Target, gluconokinase from Verrucomicrobiota: MIIILMGVCGSGKSTVGRKLSERLNFKFIEGDSFHSDENIKKMSSGSPLTESDREPWLKTIRNEIDKNLSNDKNSVITCSALSKKSREILGIERCEVKLIYLHAKYSVLAGRLGRRKNHFMPSGLLESQFKALEEPGEKEAIYVDVDRNVSKIIGQIIKEI

Starting binder: MSPAREEELEFAEEQFEILERMREAIERMYRNGGDERIVGRLYRKWFRMWKRADDEFFEVTAQ

The predicted pose of the binder on its target:
């Protein structure tokens, strides 16, 4: 089984992914670790990635999914996967792949990110990610509201997968 | 929020201040013609540290 955690920045993909993988004894794979140095520089400057920036990154994650499936390995993978194109590249239609959509209202996520006192403010990135978001159909993903504590988030995912 | 949780929040916020100073230093190295391989490794190290700080911040604030 491959579990993909999707959602915008600030939705808690990494936290939920680590805790879920520990509970399930699954491998944890941080999708952002596969970004090129150029993508990292662009994101570090506060600029959104284009589709052409994302495509090689998504193909690398797809290869990791395919390796785990052919080796009969279970994993939890984080990836924003905001567009239908992104999800097609990842191959979410396969029955061995479970897509989890970590969602909340823009105001909830913006409020969380706005609490930081540093000069690196991802609020602009959050807005661009919401504009890029093509929400999955309810038959394509398990919808999980992240405006709750993490233990309730994990409990729902375990119950519904 | 408990006193222990408040300390965790303060620590997480302080990490972002440190990370911002680090990011600015890397940017200065890049603009001043620093070796692109070294600058690239520093950006990747910064990104990993930022992801960890962001993760800890989410955990503290998702109560």
């Amino acid at each position: 089984m491959i579990i993909i955690l999707m959602g915008v920045c600030g939705s808690g993909k990494s936290t939920v992914g680590r805790k879920l993988s520990e509970r399930l004894n699954f491998k944890f794979i941080e999708g952002d670790s596969f970004h090129s140095d150029e993508n990292i520089k662009k994101m570090s400057s506060g600029s959104p990635l284009t589709e052409s920036d994302r495509e090689p990154w998504l193909k690398t994650i797809r290869n990791e999914i395919d390796k785990n499936l052919s080796n009969d390995k279970n994993s939890v993978i984080t990836c924003s996967a905001l567009s239908k194109k992104s999800r097609e590249i990842l191959g979410i239609e396969r029955c061995e792949v479970k897509l989890i959509y970590l969602h909340a209202k823009y105001s909830v996520l913006a409020g969380r990110l706005g609490r930081r006192k540093n000069h690196f403010m991802p609020s602009g990135l959050l807005e661009s990610q919401f504009k890029a978001l093509e929400e999955p159909g309810e038959k394509e993903a398990i919808y999980v509201d992240v405006d709750r504590n993490v233990s309730k988030i994990i409990g729902q995912i375990i119950k519904e997968i | 929020m408990s006193p222990a949780r408040e300390e965790e929040l303060e620590f997480a916020e302080e990490q972002f201040e440190i990370l911002e100073r680090m990011r600015e230093a890397i940017e200065r190295m890049y603009r001043n013609g620093g070796d692109e391989r070294i600058v690239g490794r520093l950006y990747r190290k910064w990104f990993r540290m930022w992801k960890r700080a962001d993760d800890e911040f989410f955990e503290v604030t998702a109560q």

None of these binders has been made or tested, so all structures and binding effects are predictions.

## Variant 1

Q: The reference, meaning the best design so far, is initially the starting binder. Its Gly40 has no steady contact, while its Phe47 packs against target Asp32, Ile40 and Met43. Hypothetically, would G40N/F47V make binding worse or better?

A: Worse, the prediction says. Binder Asn40 hydrogen-bonds to target Asp37 and Lys41, but Val47 reaches only target Ile40. Valine may be too small to replace the ring, though either mutation could be responsible.

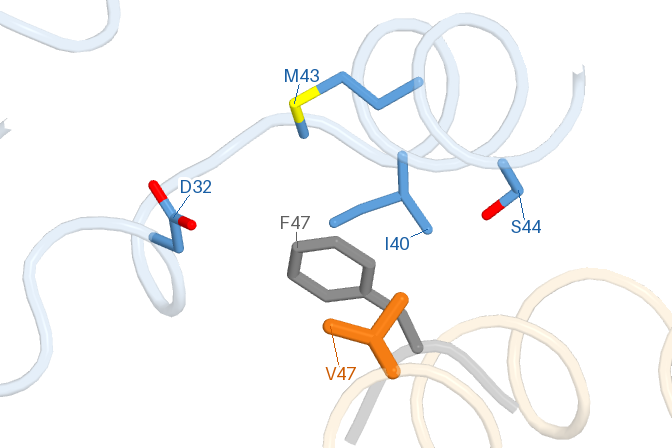
F47V near target Asp32, Ile40, Met43 and Ser44, with the old side chain gray, the new one orange and target residues blue. Here and below, any dashes link polar atoms that lie close in one sampled model; a bond that most other predictions lack is treated as absent in the text.

## Variant 2

Q: Binder Ala62 makes a backbone hydrogen bond with target Asn149. Does the A62N variant bind more tightly than the reference?

A: Yes, it is predicted to bind more tightly. Asn62 hydrogen-bonds to target Arg112 and the backbones of Val146 and Arg148, while its own backbone now pairs with Val150. Its amide probably satisfies polar groups that a methyl cannot. A62N is carried forward.

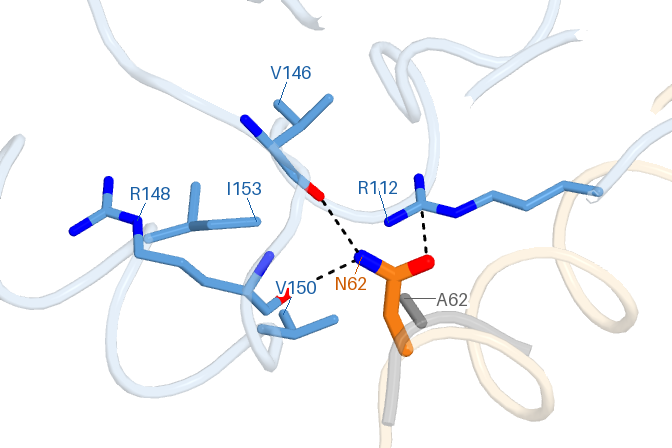
A62N with target Arg112, Val146, Arg148 and Val150.

## Variant 3

Q: Binder Phe57 lies against target Arg112, Arg115 and Arg116, and binder Phe58 covers target Ser11, Gly12, Thr15 and Val150. Rank F57Y/F58G against the reference: which binds more strongly?

A: The reference, by a large predicted margin. Tyr57 stays on target Arg115 and Arg116 and hydrogen-bonds to the Arg112 backbone, but Gly58 has no steady contact. Losing that ring's packing is the likelier cause, and glycine can weaken a helix, but neither mutation is isolated.

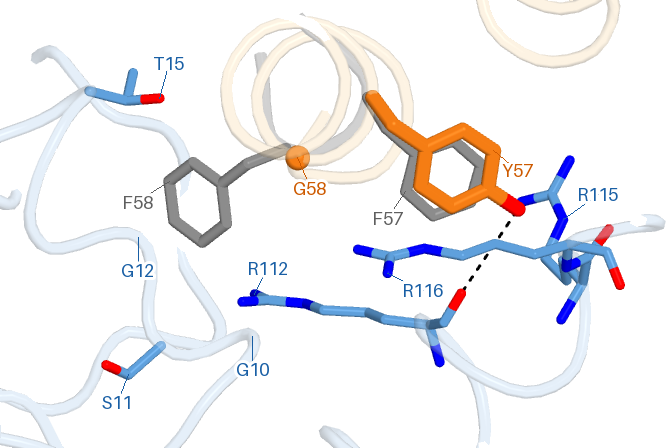
F57Y/F58G with target Ser11, Gly12, Thr15, Arg112, Arg115 and Arg116.

## Variant 4

Q: Binder Trp46, in the second helix, rests on target Ser44, Phe120 and Pro122. Might W46F be expected to bind more poorly?

A: No; binding should be similar. Phe46 loses target Pro122 but retains Ser44 and Phe120, so a smaller aromatic ring seems sufficient. The reference keeps Trp46.

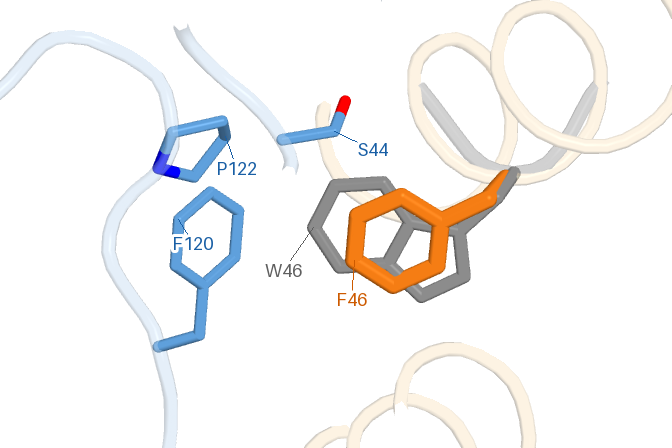
W46F with target Ser44, Phe120 and Pro122.

## Variant 5

Q: Binder Phe16, in the first helix, packs against target Arg116 and His119. Hypothetically, would F16H weaken or strengthen binding?

A: It is predicted to weaken it. His16 touches and hydrogen-bonds to target Arg116 but leaves His119, and binder Trp46 and Phe47 slip off target Pro122. A nonpolar ring apparently serves better here than an extra hydrogen bond.

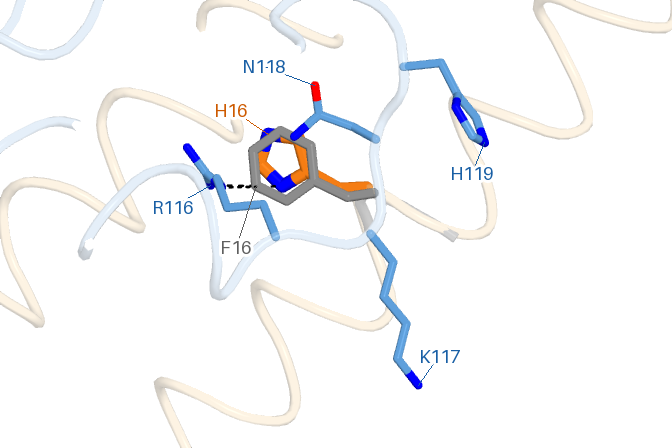
F16H with target Arg116 and His119.

## Variant 6

Q: Binder Arg48 has no steady contact with the target. Is R48F modelled to bind more tightly than the reference?

A: Yes, more tightly. Phe48 settles against target Asp32 and Ser33, although binder Asp55 loses a hydrogen bond to the target Thr15 backbone. The ring probably adds buried surface where the flexible arginine found no hold, even though these neighbours are polar. R48F joins the reference.

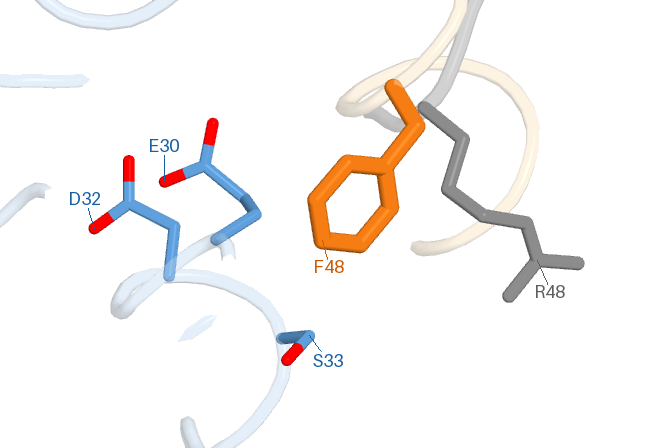
R48F with target Glu30, Asp32 and Ser33.

## Variant 7

Q: Binder Glu20 leans on target Asn118. Between E20D and the reference, which binds more strongly?

A: Neither; they look equivalent in the prediction. Asp20 hydrogen-bonds to target His119 and the Phe120 backbone, while binder Glu17 loses touch with target Lys117. The gains and losses may cancel. Glu20 stays.

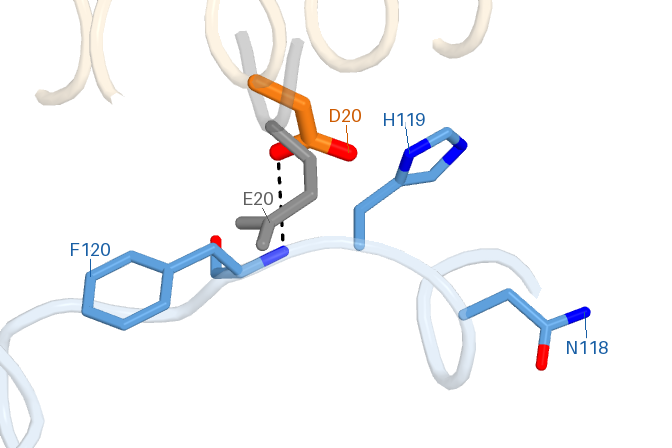
E20D with target Asn118, His119 and Phe120.

## Variant 8

Q: Binder Glu13 touches target Arg115 and Arg116, forming a salt bridge with the former. Binder Tyr30 packs against and hydrogen-bonds to target Lys41. Might E13D/Y30D be expected to bind more poorly?

A: No; it should bind better. Asp13 lies against target Arg116 and Lys117 and hydrogen-bonds to the Lys117 backbone, while Asp30 forms a salt bridge with target Lys41. Short acidic side chains plausibly suit these basic patches, but the credit cannot be divided. Both mutations are carried forward.

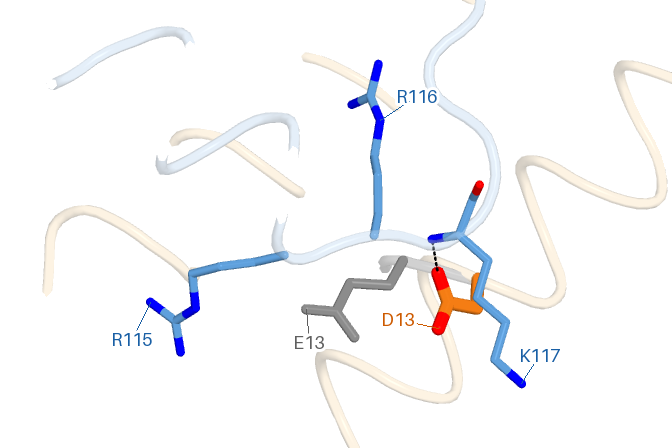
E13D with target Arg115, Arg116 and Lys117.

## Variant 9

Q: Binder Phe57 now packs against target Arg112 and Arg116. Hypothetically, would F57Q make this a worse binder or a better one?

A: Worse, as modelled. Gln57 hydrogen-bonds to target Arg116 and the Arg112 backbone, and binder Asp13 shifts from target Arg116 and Lys117 to Arg115. A flat ring can lie along arginine side chains, and the new hydrogen bonds apparently do not replace that packing.

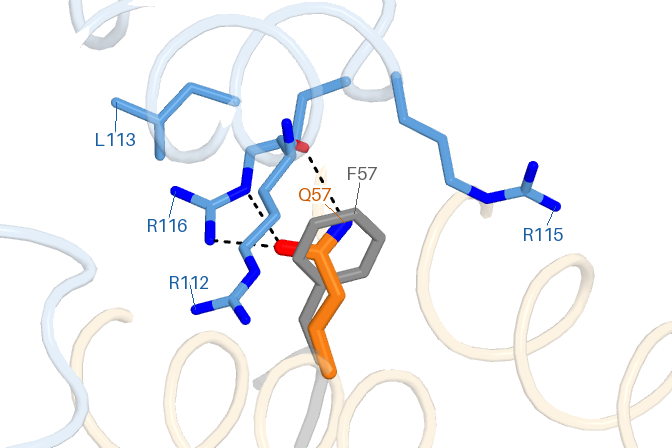
F57Q with target Arg112, Arg115 and Arg116.

## Variant 10

Q: Binder Tyr43 rests on target Lys41 and Ser44, and binder Thr61 on target Arg112. Does Y43F/T61Y bind more tightly than the reference?

A: No, less tightly by prediction. Phe43 keeps the same partners and Tyr61 adds target Arg115, but binder Asp13 loses target Arg116 and Lys117. The bulkier Tyr61 might disturb that loop, though the missing hydroxyl at binder position 43 could also matter.

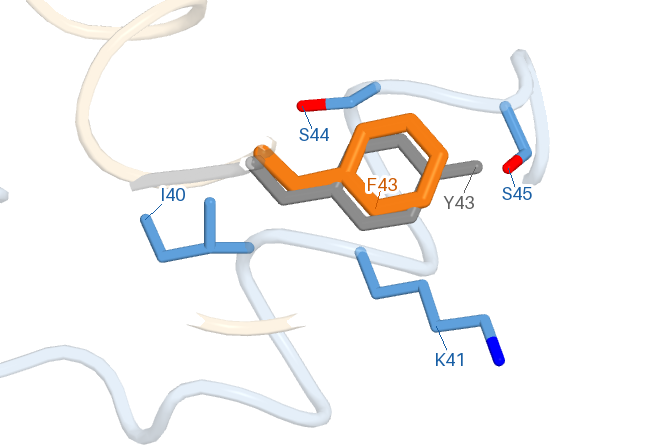
Y43F with target Ile40, Lys41, Ser44 and Ser45.

## Variant 11

Q: Binder Asp55 touches target Ser14, makes a backbone hydrogen bond to Thr15 and forms a salt bridge with Arg18. Rank D55S against the reference: which is the stronger binder?

A: Neither; their computed binding is about equal. Ser55 hydrogen-bonds to target Thr15 and Arg18, and binder Glu59 takes over the salt bridge to Arg18, which may make up for the lost charge. Asp55 is retained.

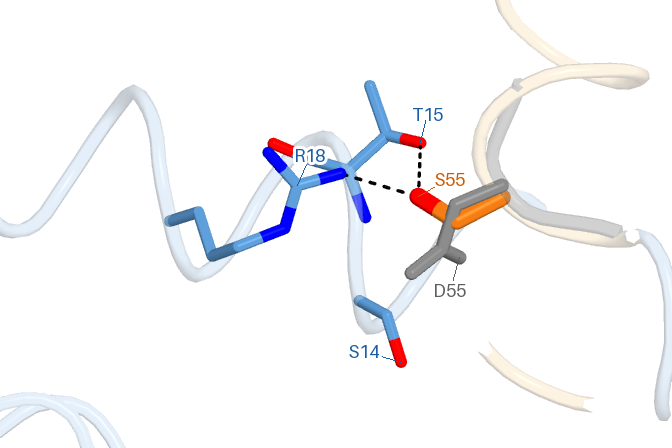
D55S with target Ser14, Thr15 and Arg18.

## Variant 12

Q: Binder Glu20 now only grazes target Asn118 and Phe120, and binder Tyr43 sits against target Lys41 and Ser44. Might E20K/Y43F be expected to bind more poorly?

A: Yes, much poorer binding is expected. Lys20 just brushes target Asn118 and Phe43 keeps the tyrosine's partners, while binder Asp13 loses its contact with target Arg116 and its hydrogen bond to Lys117. Positive charge may be unwelcome near this basic loop, but Y43F could share the blame.

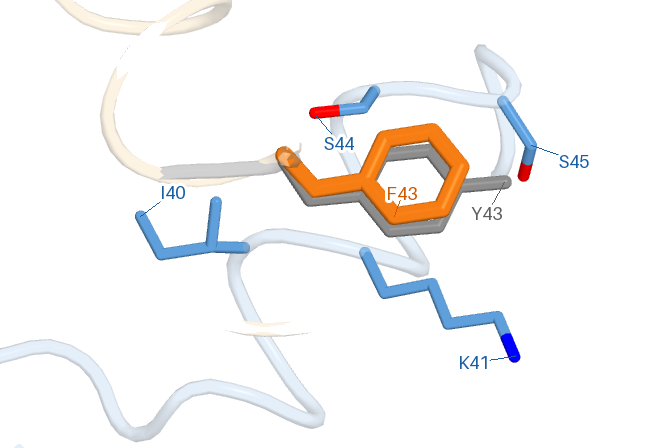
Y43F, from the E20K/Y43F variant, with target Lys41 and Ser44.

## Variant 13

Q: Binder Tyr43 contacts target Lys41 and Ser44, and binder Phe57 contacts target Arg112 and Arg116. Hypothetically, would Y43F/F57Q worsen or improve binding?

A: The model has it worsening. Phe43 packs as the tyrosine did, Gln57 hydrogen-bonds to target Arg116, and binder Asp13 again moves to target Arg115. F57Q alone already lowers predicted binding, so it may account for this result, leaving the effect of Y43F unresolved.

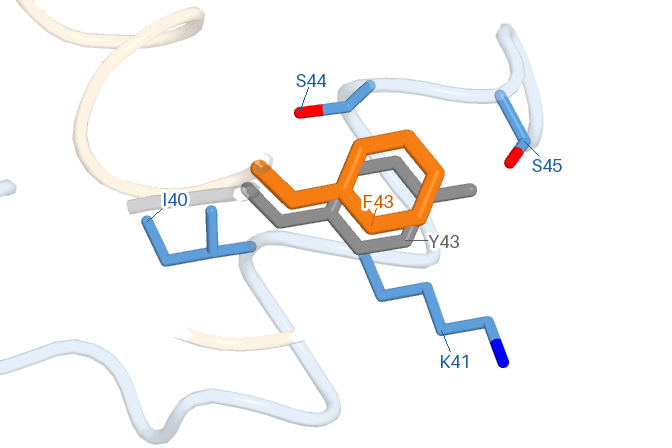
Y43F, from the Y43F/F57Q variant, with target Lys41 and Ser44.

## Variant 14

Q: Binder Pro3, at the start of the first helix, has no steady target contact. Does P3A bind more tightly than the reference?

A: No, it is predicted to bind about as tightly. Ala3 finds no partner either, presumably because it lies away from the interface. Pro3 remains.

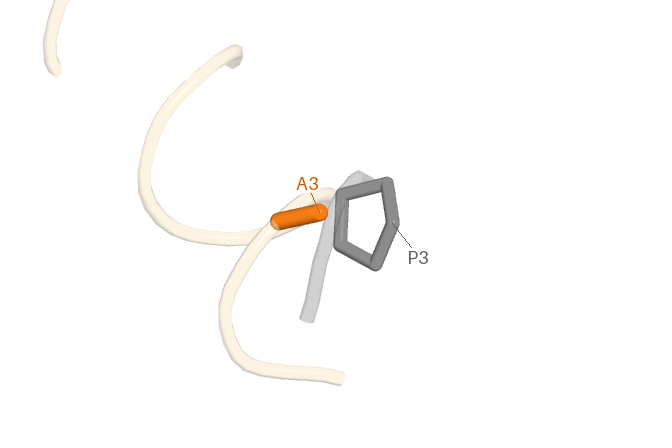
P3A, with no target residue close enough to draw.

## Variant 15

Q: Binder Phe16 packs against target Arg116, and binder Asp30 has a salt bridge with target Lys41. How does F16K/D30Q rank against the reference?

A: The reference is predicted to bind far more strongly. Lys16 touches target His119 instead of Arg116, and Gln30 scarcely reaches Lys41. The variant gives up a ring and a salt bridge and puts positive charge near a basic loop; any of these could contribute.

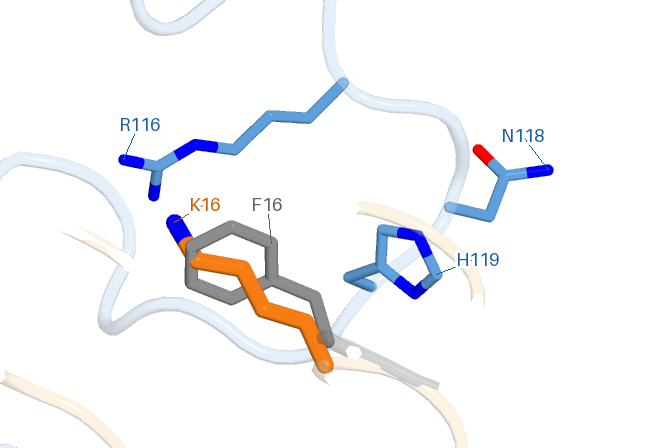
F16K with target Arg116, Asn118 and His119.

## Variant 16

Q: Binder Arg23 hydrogen-bonds to the backbone of target Ser44 and lies against target Phe120. Might R23W be expected to bind more poorly?

A: Yes, poorer binding is expected. Trp23 preserves both interactions, so its own contacts do not explain the drop. Binder Phe47 loses target Pro122 and binder Trp50 loses target Cys9, hinting that the bulky ring unsettles nearby packing.

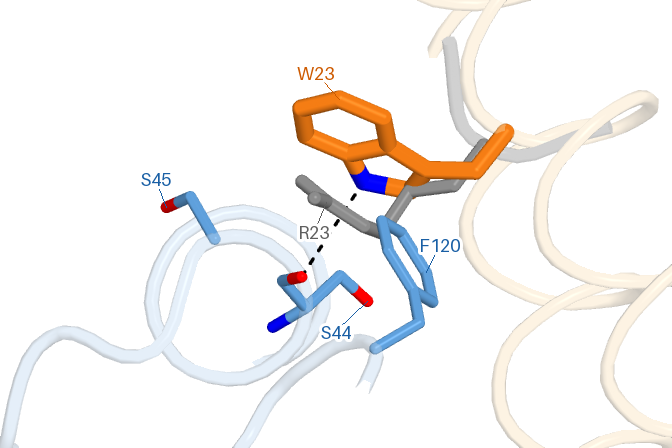
R23W with target Ser44, Ser45 and Phe120.

## Variant 17

Q: Binder Phe47 spans target Asp32, Ile40, Met43 and Pro122. Hypothetically, would F47M make binding worse or better?

A: Worse, according to the prediction. Met47 holds only target Met43 and Pro122, and binder Phe48 comes away from target Asp32 and Ser33. Like valine, methionine covers only part of the site, suggesting that the ring's breadth matters beyond its hydrophobicity.

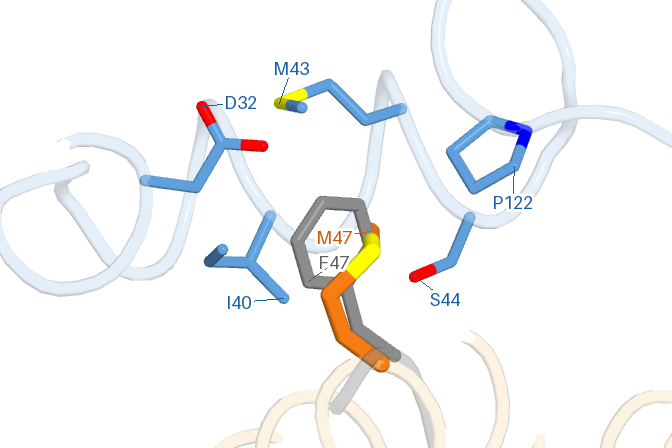
F47M with target Asp32, Ile40, Met43 and Pro122.

## What the target wants

The best design is variant 8, which carries E13D/Y30D/R48F/A62N and is predicted to bind far better than the starting binder.

Final binder: MSPAREEELEFADEQFEILERMREAIERMDRNGGDERIVGRLYRKWFFMWKRADDEFFEVTNQ

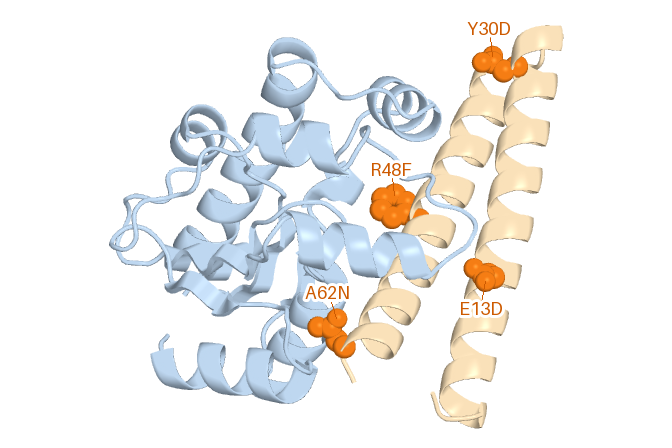
The final complex, target pale blue and binder pale orange, with side chains that differ from the start as orange spheres.

The predictions favor aromatic packing from the binder's second helix: Phe47 against target Ile40 and Met43, Phe48 against Asp32 and Ser33, Phe57 against Arg112 and Arg116, and probably Phe58 over Ser11, Gly12 and Thr15. In the first helix, they favor Phe16 against target Arg116 and the slender Arg23 beside target Phe120.

Among polar side chains, they favor binder Asn62 facing target Arg112 and nearby backbone, and, as a pair, Asp13 at the target's Arg116–Lys117 loop and Asp30 opposite Lys41. Binder Arg44, Lys51, Asp54 and Glu59 supply modelled salt bridges, and Trp50 adds packing, but none is varied here. The binder tolerates alanine at position 3, aspartate at 20, phenylalanine at 46 and serine at 55.

The predictions argue against trading the phenylalanines at binder positions 16, 47 and 57 for polar or narrower side chains, and against tryptophan at 23. Glycine at 58, lysine at 16 or 20, glutamine at 30, phenylalanine at 43 and tyrosine at 61 also look risky, though each appears only alongside another mutation.